Biochemist: The target is an ESAT-6-like protein from Nocardia: MGEVEGDAAESSDSGGVVEVAPDAVRAVARLISQAGTELRSALESVSGEVKSLLESGWSGPAATRFTRGWTETRDSGAEILSALTDLAEALRRAAGVYESTEDTSTTQFNSLKL

The starting nanobody, numbered sequentially rather than by an antibody scheme, is: EVQLVESGGGLVRAGGSLRLSCAASLRTDDFRILIMGWFRQDPGKEREFVAAISRNGRRTSYPDSVKGRFTISKDNARNAVYLQMNNLKPEDTAVYYCAVRAIDYESYERHVYWGQGTQVTVSS

Folding the sequences together gives this model.
Amino acid sequence: MGEVEGDAAESSDSGGVVEVAPDAVRAVARLISQAGTELRSALESVSGEVKSLLESGWSGPAATRFTRGWTETRDSGAEILSALTDLAEALRRAAGVYESTEDTSTTQFNSLKL
Amino acid sequence: EVQLVESGGGLVRAGGSLRLSCAASLRTDDFRILIMGWFRQDPGKEREFVAAISRNGRRTSYPDSVKGRFTISKDNARNAVYLQMNNLKPEDTAVYYCAVRAIDYESYERHVYWGQGTQVTVSS
């Protein structure tokens, strides 16, 4: 009687092209989120090793050049992580997947194109 | 560890001006600041976006309600952001909050940090 209505209305048999598009968007969002997780983990790990190395007393012109290059890498990596987070959130919103862990003003601030 | 301290609020007559300041107490070795900005809030309402500025200072954003009257600026050396508010109206009365979006270099997580707020009251 009423039991099947909610399910049957949207779980129809074909999974037609229109319905696949939202699933495809969600799949890309998951890939981007996973890429962000992997990048964050790698940066965190390398940062730890670099910190340990620099605290060991390594110094001189080579250490200075390394520190400059590492700082540039770290800074760029942080910006890429921020962009991946924004992109994944945008894709989830487009696919109708909502995150309710942040208030409206934080979400608005995070969505600014700056 | 991260503290945002607002100042410069107060009471002013309509048509007047105020300049808000916000200093972020954080080490740049530990954080990358991405965006700085201002929000405001009336009692019982959601916070309303007021202004934001990019890390390099070249891009800014304002809602129509304040555009042309408010100007955001920053001082990278002090990790500070300012809001110049001109031609103030009674509708601008609110608690003004500083906001900073930054990534923590220890965890590489992105967060938004909020200040405690400073009251601005515009009398008719």

Structural biologist: Every structure here, and every gain, loss or tie, is a computational estimate rather than a measurement.

Biochemist: Does R101Y in the binder's CDR3 loosen its hold on the target?

Structural biologist: Yes, the predicted hold is far weaker. The arginine lies against target F109 and N110 and hydrogen-bonds to the N110 backbone. With tyrosine, no reliable binding arrangement emerges. Perhaps a rigid ring cannot fit where a flexible chain does. The starting design remains the incumbent.

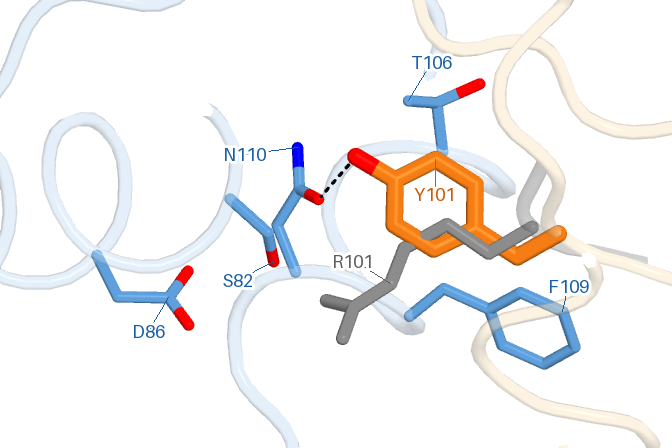
R101Y near target F109 and N110, with the old side chain gray, the new one orange and target residues blue. Each close-up shows one of several predicted models, with close polar atoms joined by dashes; the discussion ignores those that don't recur across predictions.

Biochemist: Will R32L in CDR1 let the binder engage more strongly?

Structural biologist: Yes, more strongly in the prediction. Leucine gives up arginine's salt bridges to target D75 and E79 but still rests on D75. Binder R55 now pairs with E79, binder L34 leans on it too, and framework R47 meets target S105. The gain may come from these neighbors settling in. R32L joins the incumbent.

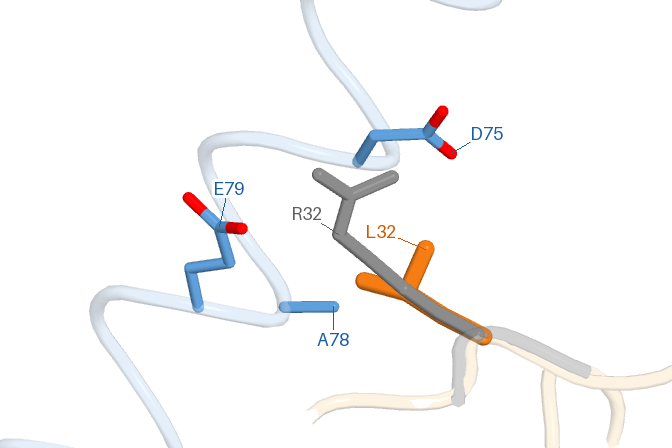
R32L with target D75, A78 and E79.

Biochemist: Rate L34G, also in CDR1: helps, hurts, or neutral?

Structural biologist: It hurts predicted binding. Glycine loses leucine's contact with target E79. Some contacts form around target Q108 and L112, but CDR3 loses its links to target E44, L81 and D86. Such scattered changes suggest that leucine helps hold the loops in shape. L34 stays.

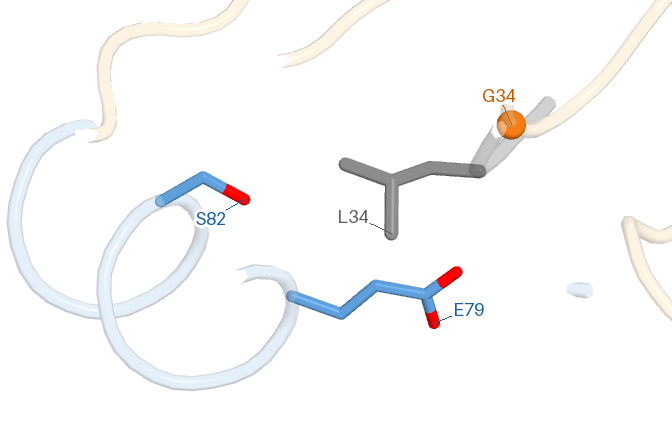
L34G with target E79 and S82.

Biochemist: Is S107T in CDR3 bad news for binding?

Structural biologist: No, the prediction is neutral. Serine only grazes target R40 and E44, and threonine does the same, so its extra methyl group adds little. The incumbent stands.

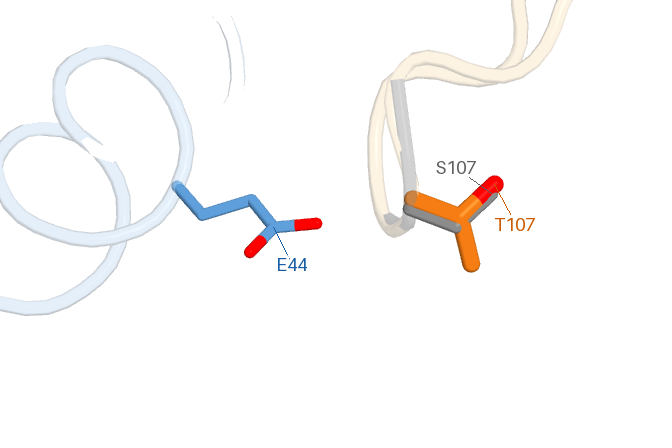
S107T beside target E44.

Biochemist: Before I order T28I in CDR1 with R101S, does the pair hurt binding?

Structural biologist: No, it is predicted to be essentially neutral. Isoleucine loses threonine's faint contact with target R74. In the incumbent, binder R101 forms a salt bridge with target D86 and a hydrogen bond to the F109 backbone. Serine loses both, yet still touches F109 and hydrogen-bonds to target N110, so a small polar residue seems adequate here. Neither mutation is kept.

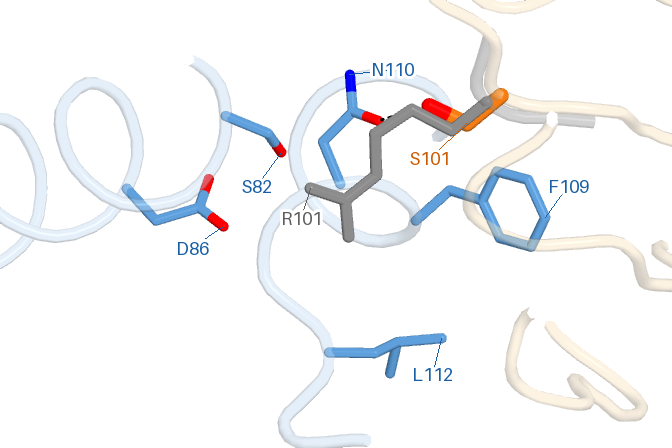
R101S with target D86, F109 and N110.

Biochemist: Does I35L in CDR1, together with R101Q, weaken the hold?

Structural biologist: No, the modelled hold becomes firmer. Leucine keeps isoleucine's contacts with target F109 and L114 and adds L112, which suits this hydrophobic patch. Glutamine drops the D86 salt bridge but stays on F109 and hydrogen-bonds to N110. Binder L34 and I103 lose their contacts with target E79 and L81. Neither mutation can take sole credit, and both enter the incumbent.

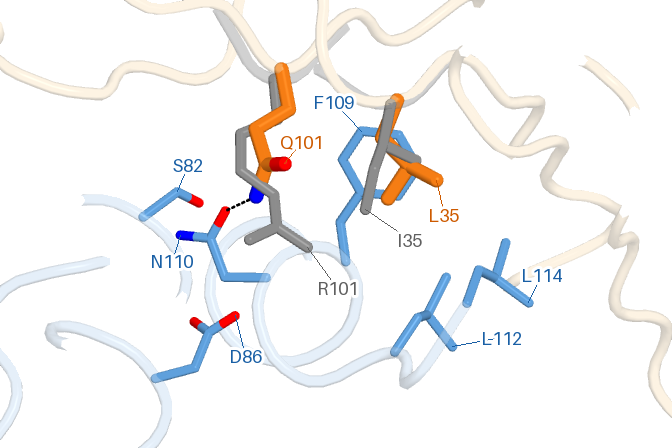
I35L and R101Q with target F109, N110, L112 and L114.

Biochemist: Will R55I in CDR2, plus S107A, strengthen engagement?

Structural biologist: No, predicted engagement is far weaker. Isoleucine cannot replace arginine's salt bridge to target E79 and finds no lasting contact. The whole binder shifts, leaving its A107 brushing target R92 instead of R40 and E44. Contacts form elsewhere, but binder L32 leaves target D75 and binder Q101 loses its bond to target N110. Either mutation could be responsible, and both are dropped.

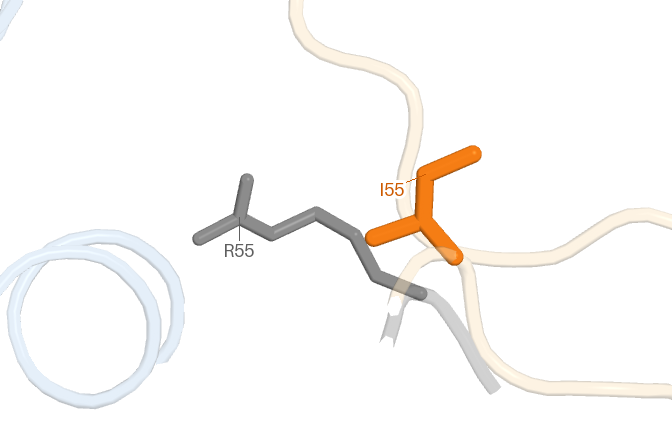
R55I, with the old binder laid onto the new pose and no target residue close enough to draw.

Biochemist: How do you rate R55S with Y108F in CDR3?

Structural biologist: Neutral, as computed. Serine also loses the E79 salt bridge, so that loss alone seems unlikely to explain the previous round. Binder Y108 sits among target L43, E44, S47 and R74, hydrogen-bonding to S47 and, through its backbone, to R40. Phenylalanine loses those bonds but keeps the site and also presses on R40, A78 and L81. The ring appears to matter more than the hydroxyl. The incumbent is unchanged.

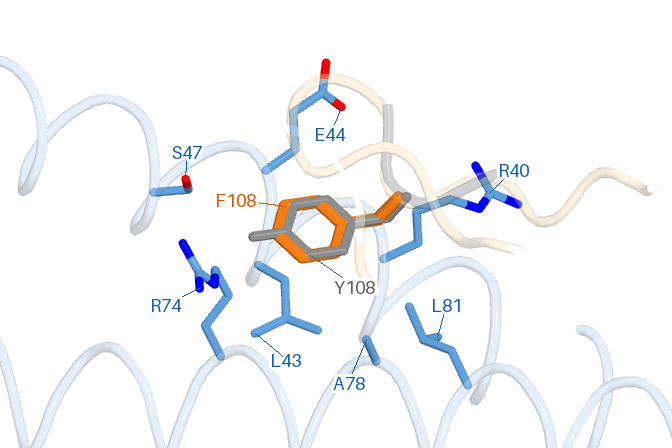
Y108F among target R40, L43, E44, S47, R74, A78 and L81.

Biochemist: Is Y105D with S107E, both in CDR3, bad news?

Structural biologist: Yes, predicted binding suffers badly. Binder Y105 lies along target R74 and hydrogen-bonds to D75. Aspartate does neither and, like the new glutamate, merely skims target R40. Binder L32 leaves D75, while binder R55 loses E79 and ends up near the like-charged target R74. Added acids may sit poorly near target E44 and D75, though losing the ring could also contribute. Neither is kept.

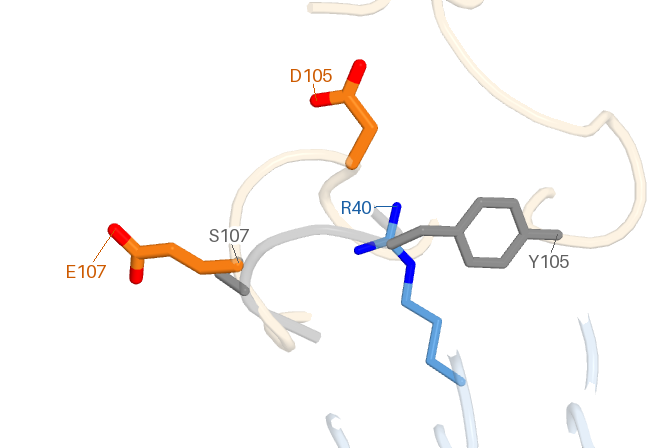
Y105D and S107E near target R40, with the old binder laid onto the new pose.

Biochemist: Before Y105R goes on the order sheet, does it hurt?

Structural biologist: Yes, binding is predicted to suffer. Arginine replaces tyrosine's hydrogen bond to target D75 with a salt bridge, but lying along target R74 puts two positive charges together. That repulsion may outweigh the bridge and the new contacts binder S107 and Y108 make with target R40 and L81. Tyrosine stays.

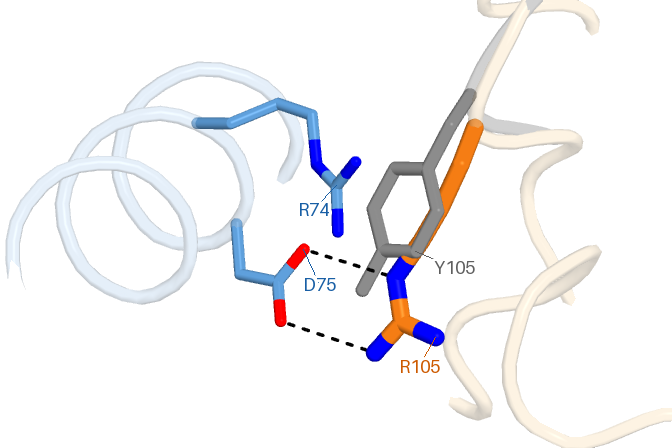
Y105R with target R74 and D75.

Biochemist: Does S107N with Y108K reduce the hold?

Structural biologist: Yes, the predicted hold drops sharply, and no dependable pose remains. Serine contributes little contact, whereas the tyrosine fills the site by target L43, E44, S47 and R74. I suspect lysine, which lacks a broad ring and would bring positive charge near target R40 and R74, but asparagine cannot be cleared. The incumbent stands.

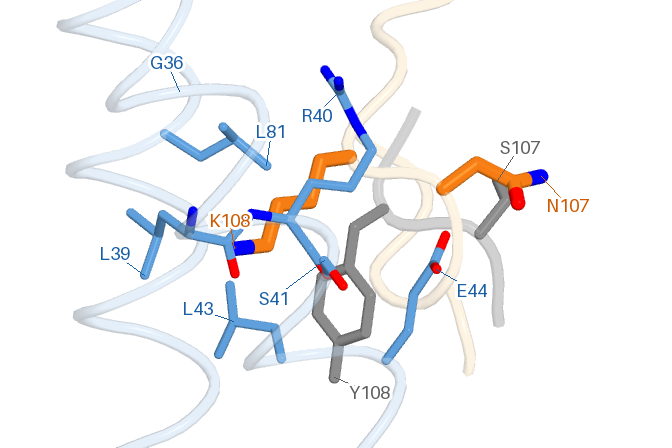
S107N and Y108K laid onto the earlier design's pose, near target R40, L43, E44 and L81.

Biochemist: Will S107I with Y108F make the binder engage more strongly?

Structural biologist: No, about as strongly in the model. Isoleucine turns serine's glancing touch into a real contact with target E44. Phenylalanine again gives up the hydrogen bonds while nestling against target R40, L43, E44, S47 and R74, which supports the idea that the ring is what counts. Neither is carried forward.

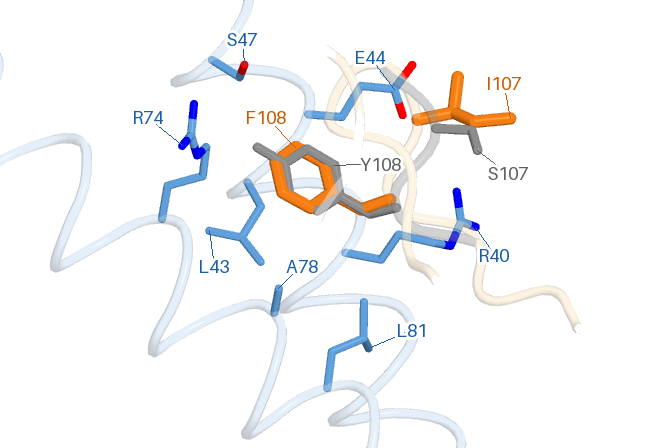
S107I and Y108F with target R40, L43, E44, S47 and R74.

Biochemist: Y105L: helps, hurts, or neutral?

Structural biologist: Neutral, by prediction. Leucine loses the hydrogen bond to target D75 but still lies against R74. An uncharged side chain covering that arginine's hydrocarbon stem seems sufficient, which fits the poorer showing of both charged variants. The incumbent keeps tyrosine.

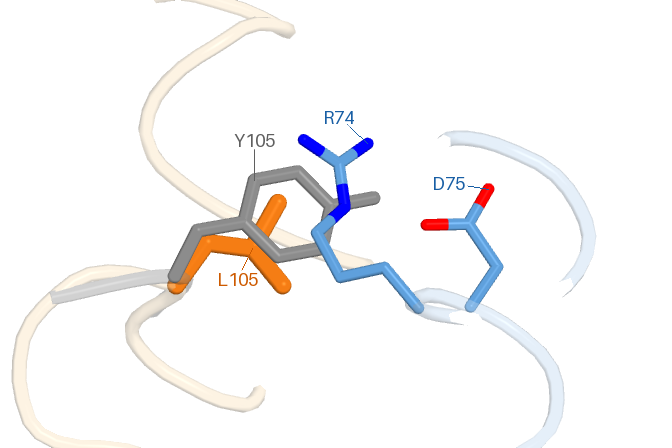
Y105L with target R74 and D75.

Biochemist: Is E109D in CDR3 bad news for binding?

Structural biologist: No, it is expected to make little difference. Glutamate hardly reaches target R40, while the shorter aspartate forms a salt bridge with it. The contacts don't explain why this brings no gain, though exposed ion pairs often add little in water. E109 stays.

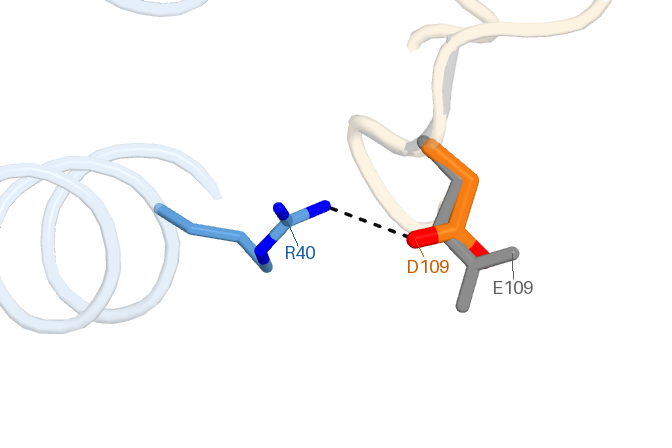
E109D with target R40.

Biochemist: Before I order S61E in CDR2, does it hurt binding?

Structural biologist: No, the computed effect is essentially neutral. Serine and glutamate both just brush target L112 and L114, and a carboxylate has little to offer leucines. The incumbent stands.

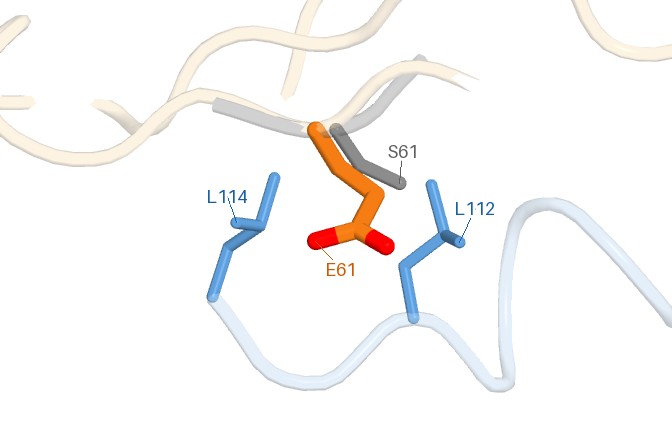
S61E near target L112 and L114.

Biochemist: Does S61W loosen the hold?

Structural biologist: No, the predicted hold becomes firmer. Where serine barely reaches, tryptophan lies against target L112 and K113 and hydrogen-bonds to the L112 backbone. Binder L34 regains target E79, although binder L35 loses target L112 and L114, and binder R59 also loses L114. The large indole, offering both a nonpolar face and a hydrogen-bond donor, seems to outweigh those losses. S61W is kept.

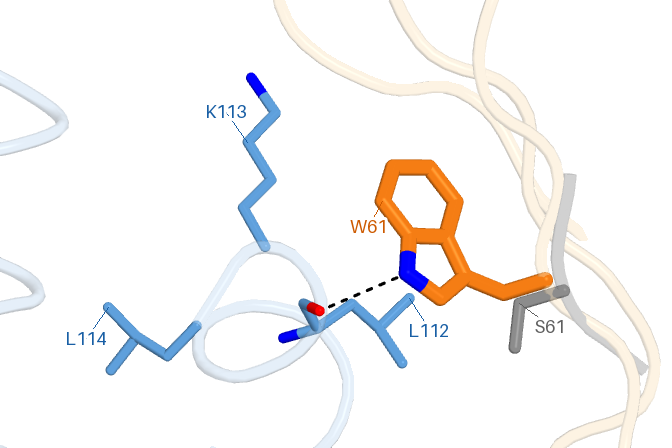
S61W with target L112, K113 and L114.

Biochemist: Which design comes out best overall?

Structural biologist: The one carrying R32L, I35L, S61W and R101Q. It is predicted to bind far better than the start, with a confidently modelled interface. Its sequence is: EVQLVESGGGLVRAGGSLRLSCAASLRTDDFLILLMGWFRQDPGKEREFVAAISRNGRRTWYPDSVKGRFTISKDNARNAVYLQMNNLKPEDTAVYYCAVQAIDYESYERHVYWGQGTQVTVSS

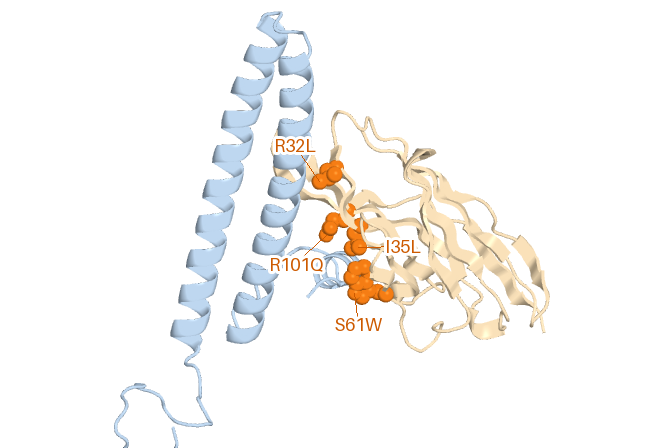
The whole final complex, with the target pale blue, the binder pale orange and side chains that differ from the start as orange spheres.

Biochemist: So what does this target want from a binder?

Structural biologist: The predictions favor nonpolar cover for its C-terminal stretch. Binder L35, F39, A99 and V112 gather around target F109, while binder F49 and a tryptophan at 61 cover target L112. At binder 101, glutamine, serine or arginine can reach target N110.

Along the target's helices, they favor an aromatic ring at binder 108, by target L43, E44, S47 and R74, and an uncharged tyrosine or leucine at 105, against target R74. Leucines suit binder 32 and 34, by target D75 and E79. Binder R110 bonds to target S82 and D86, though no round tests it. Binder 107 and 109 offer no gain in the variants tried.

The predictions argue against tyrosine at binder 101, glycine at 34 and arginine at 105, and against the pairs R55I with S107A, Y105D with S107E, and S107N with Y108K. New salt bridges are no guarantee of improvement here, and well-fitted uncharged side chains generally fare better.